User: A lone tryptophan stands among the mostly polar residues of the site on this target, a polyketide cyclase/dehydrase from Actinomycetes.
Target sequence: MAYEISDSVTVHAAPSKVFDLVSDVTRTGEWSAQCYRAEWDSDDRGEGATFTGHNRRGEREWSTVSEVVSARPGQEFSWRVTSSGTRWGFRMEPVNRREDATVLTEFTAFTEEGEAYFQQKFGDDAPAQEADRRDAATYGITETLQSIKEILEG
Starting minibinder: MEELSEEERRRREEEIRERKEELEREGRKYLREWLKYARKQAENPSEENKRKMRELAERMIAIANQLKELDPRESEYADDFSNEAIISLKRN

Here is the predicted structure of the unmutated complex.
């Protein structure tokens, strides 16, 4: 089943400062509930650049390659996981006309491409695997946003 | 005696790990190039871009297959190198 999940937090930092943090994938381990280490695959940055994430949840460890699909300073940093097409990202909106505060949103979108991939990979277990990912994303987004808020406001 | 057996096991595991890392580096390189050509093809289709994408796709699929032989349980990472290429080849 396709889904979109998001959550938001207000951060007392300018949208450009929030962007500079969340677009540095090498710092992902400081806030991500699952990704403990990430690195850029080359010197490329911005849209079209790829990075590798290394993840852990409980006893499960896995790696992913992602392509940056949007890198708009102070507005959006988002990527897609190249195996499933699942999109993840951050959006930033200034609070009113202030440059000193941001509504930071983290979102994920799991689409028909991902459903096809999970069906091919997991067969009859695909619904359970999808539900597990959706539940993990729901809890992980909220924790990630709080961690980013603490880093930027600390 | 058991230390020698443990040492031999560690060496085999290291060799497999090193080979995986080499394949993964190659796979990431080919994937990045394939993605660049895919964007160029989407903006301005050409037979040269299609030929480059096919060449890279074949290499990425070979990398993914080798990774799955080395560690069948970690197939998700291998799929990152090949899934888009396989889909693209089926459409064309």
């Amino acid at each position: 089943m396709a889904y979109e999940i998001s959550d938001s937090v207000t951060v007392h930092a300018a949208p450009s400062k929030v962007f500079d943090l969340v677009s540095d994938v090498t710092r992902t381990g400081e806030w991500s509930a699952q990704c403990y280490r990430a690195e850029w695959d080359s010197d490329d940055r911005g849209e079209g650049a790829t990075f590798t994430g290394h993840n852990r949840r409980g006893e499960r460890e896995w790696s992913t390659v992602s392509e940056v699909v949007s890198a708009r300073p102070g507005q959006e940093f988002s990527w897609r996981v190249t195996s499933s097409g699942t999109r993840w990202g951050f959006r930033m909106e200034p609070v009113n006309r202030r440059e000193d505060a941001t509504v930071l949103t983290e979102f994920t979108a799991f689409t028909e491409e991902g459903e096809a991939y999970f069906q091919q990979k997991f067969g009859d277990d695909a619904p359970a695997q999808e539900a597990d990912r959706r539940d993990a994303a729901t809890y992980g987004i909220t924790e990630t946003l709080q961690s980013i808020k603490e880093i930027l406001e600390g | 005696m058991e230390e020698l057996s443990e040492e031999e096991r560690r060496r085999r595991e290291e060799e497999i790990r090193e080979r995986k890392e080499e394949l993964e580096r190659e796979g990431r390189k080919y994937l990045r190039e394939w993605l660049k050509y895919a964007r160029k093809q989407a903006e301005n289709p050409s037979e040269e871009n299609k030929r480059k994408m096919r060449e890279l796709a074949e290499r990425m699929i070979a990398i993914a297959n080798q990774l799955k032989e080395l560690d069948p349980r970690e197939s998700e990472y291998a799929d990152d190198f090949s899934n888009e290429a396989i889909i693209s080849l089926k459409r064309n």
What kind of evidence is there?

Expert: Every structure and binding effect here is computed rather than measured.

User: Should I expect the binder substitution Ser75Asn to change binding?

Expert: Yes, for the worse, by prediction. Ser75, on helix 3, hydrogen-bonds to target Lys121. Asparagine may be too bulky there, though this candidate has no reliable pose to inspect.

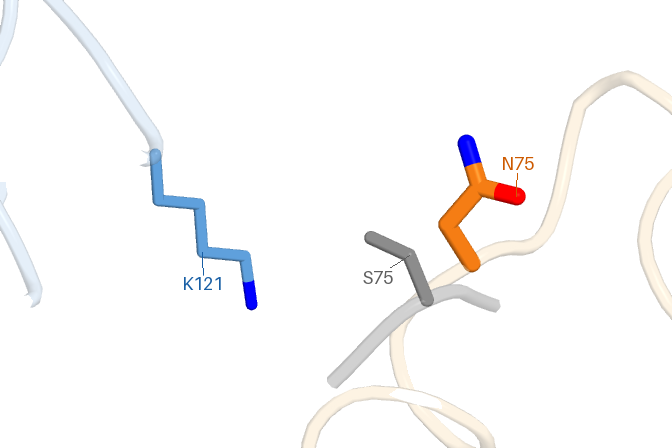
Ser75Asn near target Lys121, with the old side chain gray, the new one orange and target residues blue. Each close-up shows one of several predicted models, with close polar atoms joined by dashes; some don't hold up in repeat predictions, and the text doesn't count them.

User: Verdict on Leu31Val?

Expert: Strongly detrimental, as modelled. Leu31, on helix 1, rests against target Val65 and Thr82. The candidate cannot be placed with confidence, but valine plausibly falls short of that patch.

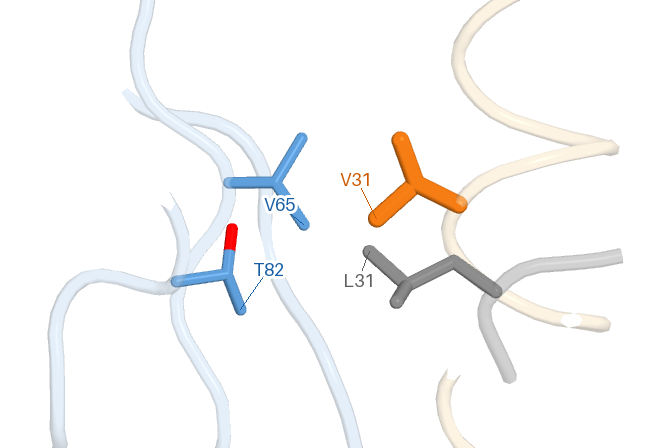
Leu31Val near target Val65 and Thr82.

User: Do Lys36Glu, Ser75Val and Glu76Trp weaken or strengthen the grip?

Expert: They greatly weaken the predicted grip. They remove Lys36's salt bridge to target Asp44, Ser75's hydroxyl, and Glu76's bridges to target Arg60 and Arg133. Any of these losses could matter, and no dependable pose emerges.

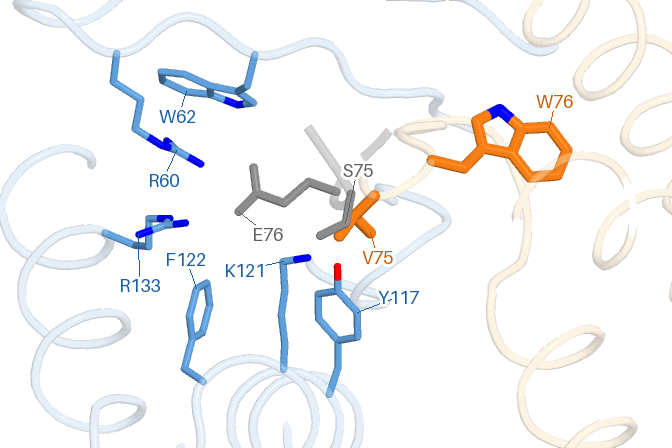
Glu76Trp and Ser75Val, overlaid on the earlier pose, near target Arg60, Lys121 and Arg133.

User: Would Arg28Val, Asp80Asn and Ile87Leu leave binding intact?

Expert: Predicted binding changes greatly for the better, and this becomes the parent sequence. Val28, on helix 1, gives up arginine's salt bridge to target Asp41 but still touches it, while binder Arg32 now engages target Ser42 and Asp44. Asn80, on helix 3, keeps hydrogen bonds to target Thr82 and the backbone of Val65 and Ser83. A neutral amide may suit this snug spot better than a charge. Position 87 makes no lasting contact, and the credit cannot be divided.

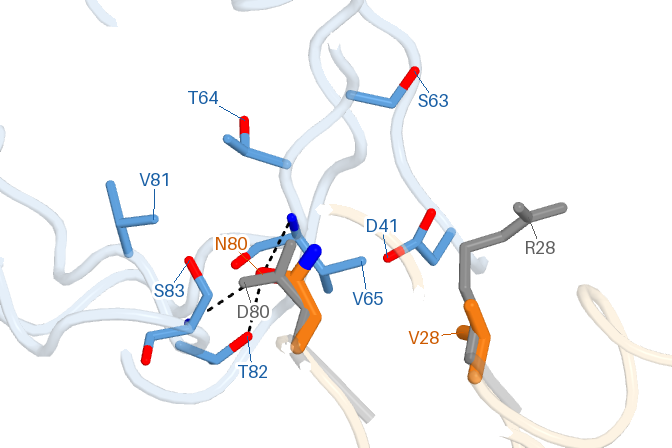
Asp80Asn and Arg28Val near target Asp41, Val65, Thr82 and Ser83.

User: Verdict on Arg12Lys with Glu24Thr?

Expert: Beneficial in the predictions, so both carry forward. Neither helix 1 position holds a steady target contact before or after. Binder Glu76 gains a bridge to target Arg133, but the contacts offer no direct explanation.

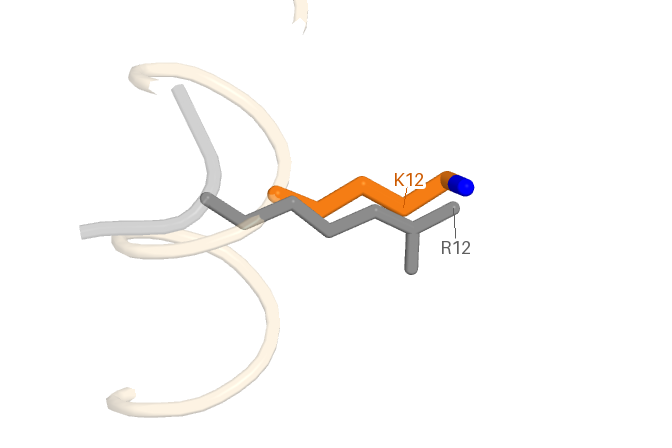
Arg12Lys, with no target residue near enough to draw.

User: Does Tyr77Ser loosen or tighten the grip?

Expert: It tightens the modelled grip and joins the parent sequence. On helix 3, tyrosine leans on target Ser63, whereas serine hydrogen-bonds to that residue's backbone. Binder Arg17 also pairs with target Glu61, and binder Glu21 with target Arg37 and His54. Removing the ring perhaps lets helix 1 settle closer.

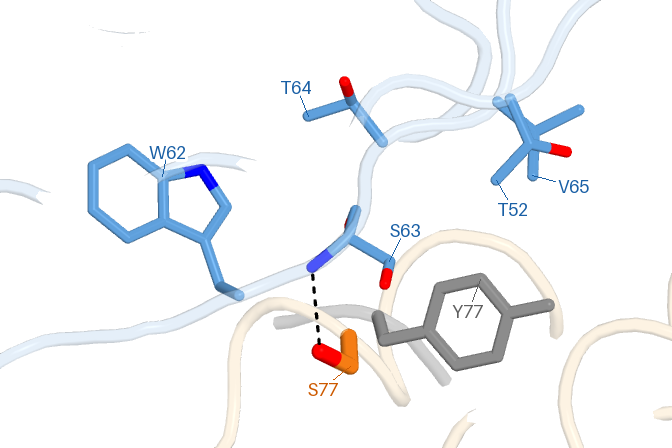
Tyr77Ser near target Trp62, Ser63 and Val65.

User: Should I expect Arg17Val, Glu21Leu and Glu84Trp to alter binding?

Expert: Expect a large change for the worse. Val17 and Leu21 still touch target Glu61 and His54, but cannot form salt bridges, which probably contributes. Trp84, on helix 4, reaches target Thr82, while binder Leu31 loses it.

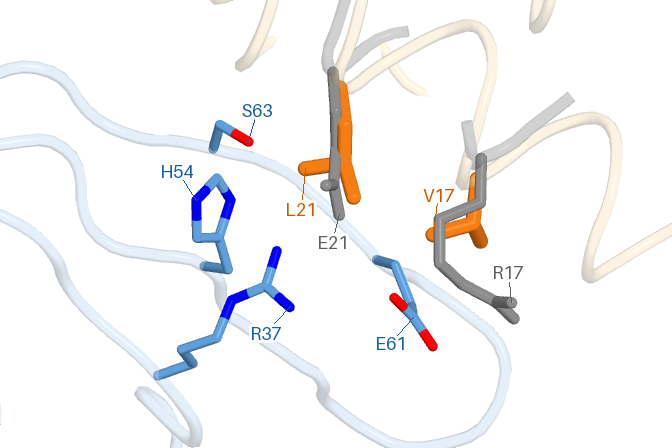
Glu21Leu and Arg17Val near target Arg37, His54 and Glu61.

User: Verdict on Ile61Val?

Expert: Computed to be neutral, and not retained. Neither side chain at this helix 2 position engages the target.

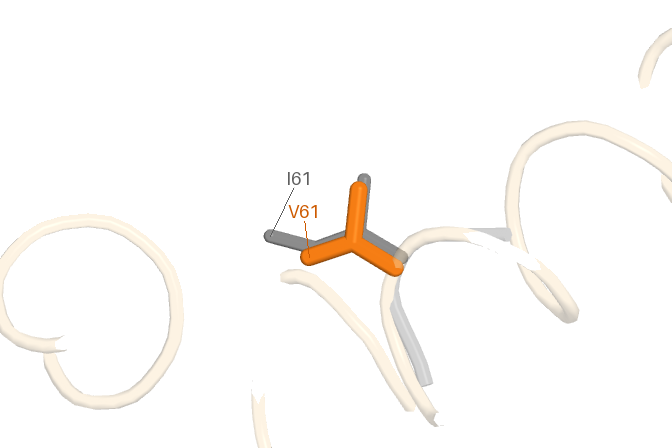
Ile61Val, with no target residue within drawing range.

User: Do Leu31Ser, Glu84Val and Leu87Phe weaken or strengthen the hold?

Expert: They weaken the predicted hold sharply. Ser31 loses leucine's packing against target Val65 and Thr82, while positions 84 and 87 stay out of steady contact. Given Leu31Val, the shortened side chain is the likeliest cause.

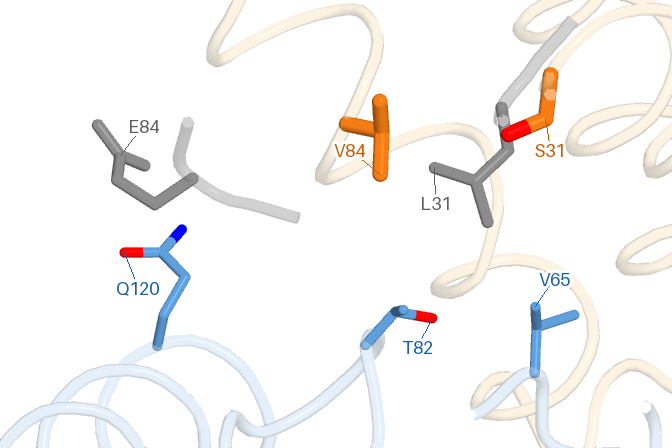
Leu31Ser and Glu84Val near target Val65, Thr82 and Gln120.

User: Does binding stay intact with Thr24Ser, Leu35Ser and Asn83Val?

Expert: No, it is modelled to worsen. Position 24 only grazes the target either way. Ser35, on helix 1, loses leucine's contact with target Glu67, and binder Arg39's bridge to that glutamate goes too. In the loop after helix 3, Val83 trades a hydrogen bond to target Thr82's backbone for packing against target Tyr117. Either region could be responsible.

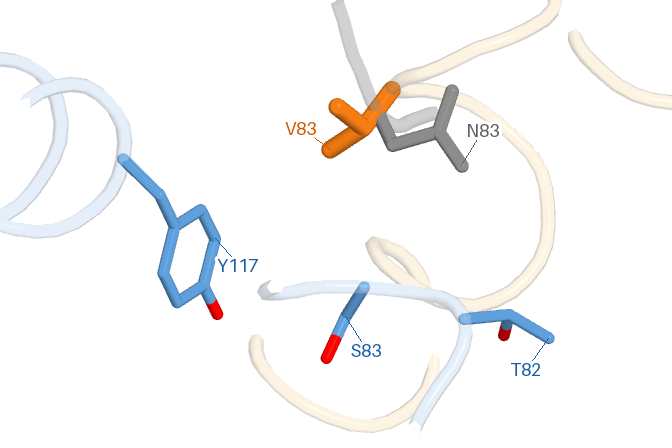
Asn83Val near target Thr82, Ser83 and Tyr117.

User: Verdict on Glu3Gly with Glu74Asp?

Expert: Neutral by prediction, so the parent sequence stands. Position 3 is off the interface. In the loop before helix 3, the shorter Asp74 keeps contact with target Trp62 but no longer touches target Glu61.

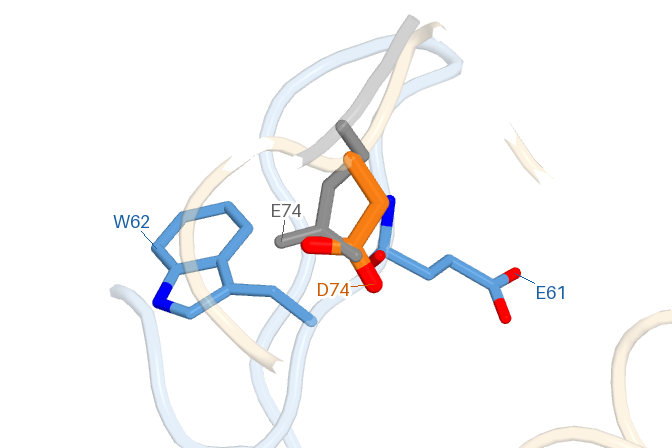
Glu74Asp near target Glu61 and Trp62.

User: What do Ser77Met and Asn80Thr do to the grip?

Expert: They are predicted to weaken it. Met77 lies across target Ser63, Thr64 and Val65 but lacks serine's hydrogen bond. Thr80 loses the bonds Asn80 now makes to the backbone of target Ser63 and Val65. The bridges from binder Arg17 and Glu21 also vanish. This strand seems to prefer polar partners to added bulk.

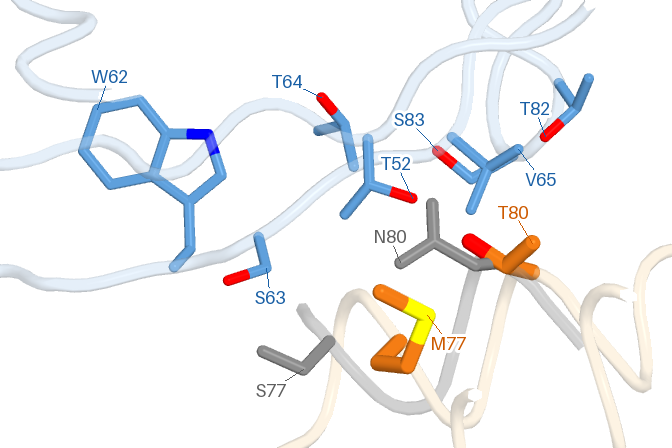
Asn80Thr and Ser77Met near target Ser63, Thr64 and Val65.

User: Should I expect a change from Arg32Leu, Asp79Leu and Asn80Ser?

Expert: Yes, a steep drop in computed binding, with no trustworthy pose. Leucines cannot reproduce Arg32's polar bonds to target Ser42 and Asp44, or those from Asp79, on helix 3, to target Tyr117 and Lys121. Serine also lacks Asn80's amide. The separate costs are unknown.

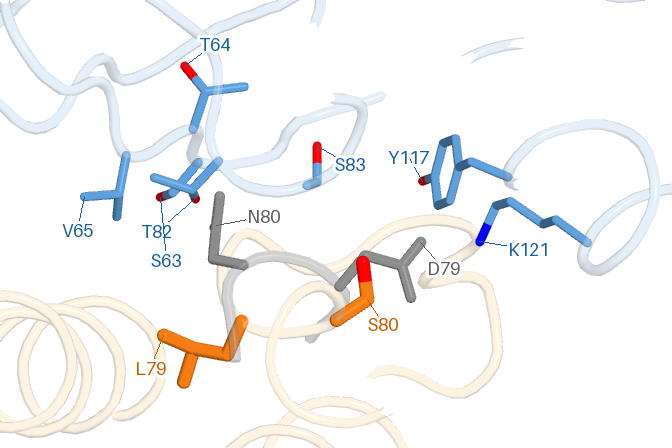
Asn80Ser and Asp79Leu, overlaid on the earlier pose, near target Val65, Tyr117 and Lys121.

User: Verdict on Glu74Asp alone?

Expert: Neutral, as modelled, and not adopted. Contact with target Trp62 persists, so touching target Glu61 from here appears dispensable.

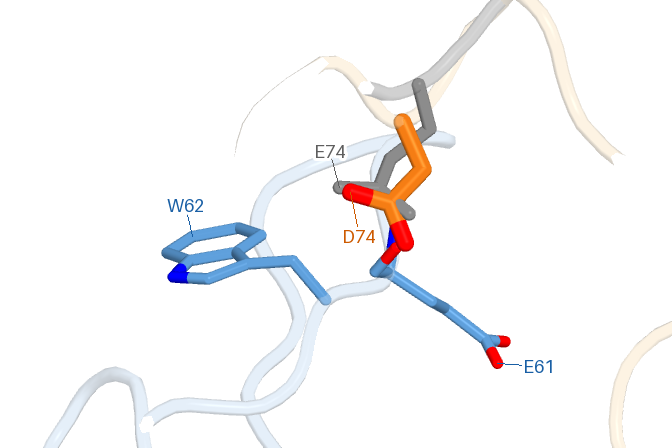
Glu74Asp beside target Glu61 and Trp62.

User: Do Val28Ile, Arg32Ile and Phe81Tyr weaken or strengthen the grip?

Expert: They weaken it in the predictions. Ile28 keeps target Asp41 but loses valine's contact with target Val65. Ile32 merely brushes the target, forfeiting arginine's polar bonds, and Tyr81 loses phenylalanine's faint touch on target Val65. The bridges from binder Arg17 and Glu21 disappear too, so blame is hard to assign.

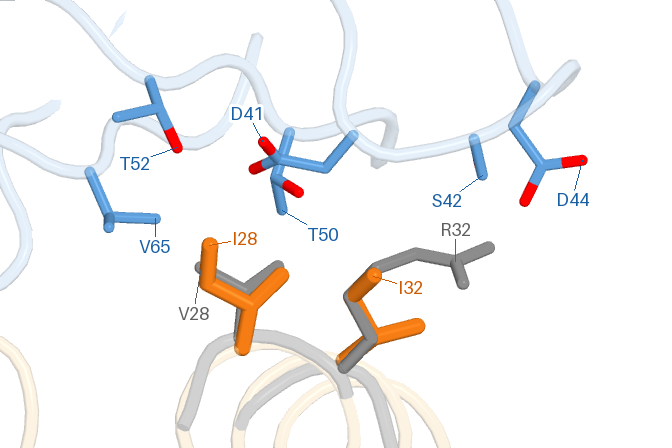
Val28Ile and Arg32Ile near target Asp41, Ser42, Asp44 and Val65.

User: Would Arg51Glu with Glu74Asp leave binding intact or change it?

Expert: Leave it intact, by prediction, and the parent sequence stays. The charge reversal on helix 2 is away from the interface, and Asp74 again rests on target Trp62.

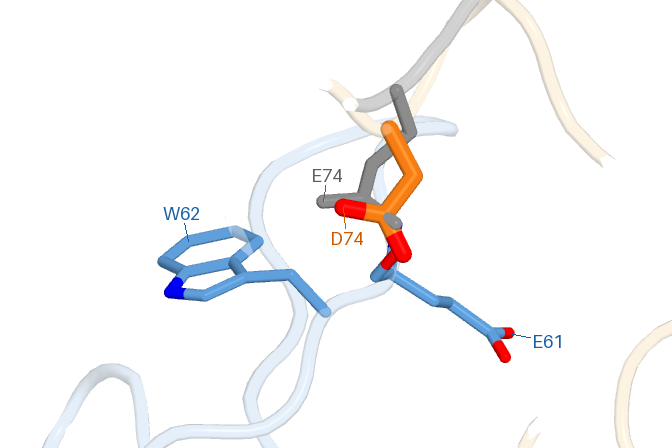
Glu74Asp next to target Glu61 and Trp62.

User: Verdict on Val28Ile alone?

Expert: Predicted to be detrimental. Isoleucine keeps target Asp41 and Val65 and adds target Thr52, so lost contacts do not explain it. The extra carbon may crowd a close fit.

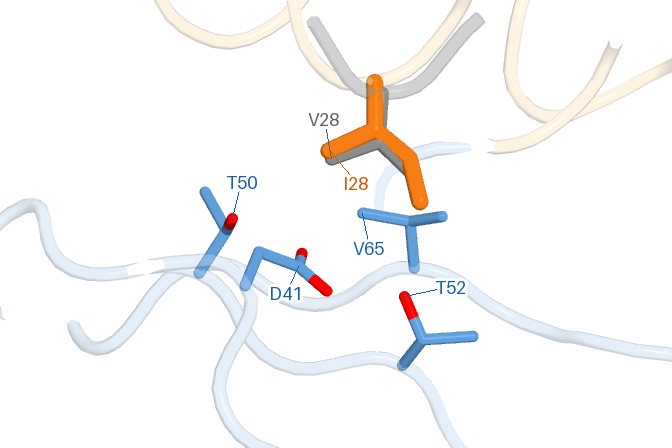
Val28Ile near target Asp41, Thr52 and Val65.

User: Which design comes out best?

Expert: The one carrying Arg12Lys, Glu24Thr, Arg28Val, Tyr77Ser, Asp80Asn and Ile87Leu. It has a confidently modelled interface and far better predicted binding than the start.
Its sequence: MEELSEEERRRKEEEIRERKEELTREGVKYLREWLKYARKQAENPSEENKRKMRELAERMIAIANQLKELDPRESESADNFSNEAILSLKRN

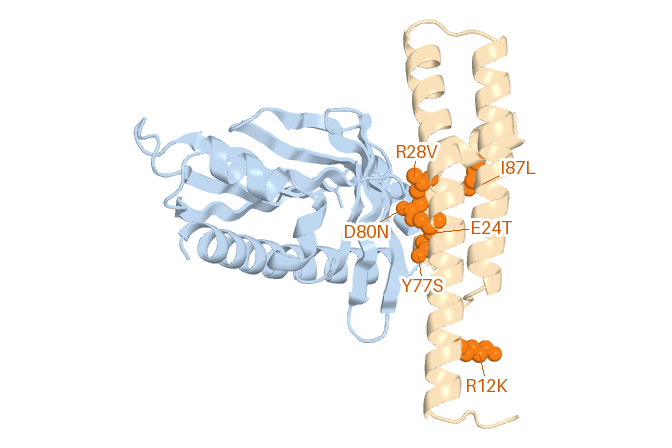
The final complex, with the target pale blue, the binder pale orange and side chains that differ from the start as orange spheres.

User: What does this target want from a binder?

Expert: The predictions favor a small hydrophobic patch surrounded by polar partners. Single substitutions give the clearest evidence: leucine at binder position 31 and compact valine at 28 against target Val65, serine at 75 for target Lys121, and serine at 77 for the backbone of target Ser63.

Combined substitutions suggest, less firmly, keeping the binder's Asn80 and Asn83 for backbone hydrogen bonds and its Leu35 against target Glu67. They also favor complementary charges: binder Arg17 with target Glu61, Glu21 with Arg37, Arg32 with Asp44, Glu76 with Arg60 and Arg133, and Asp79 with Lys121.

Binder position 74 accepts either acidic residue. The predictions argue against shortening Leu31, enlarging positions 28, 75 or 77, and replacing salt bridges with hydrophobic side chains.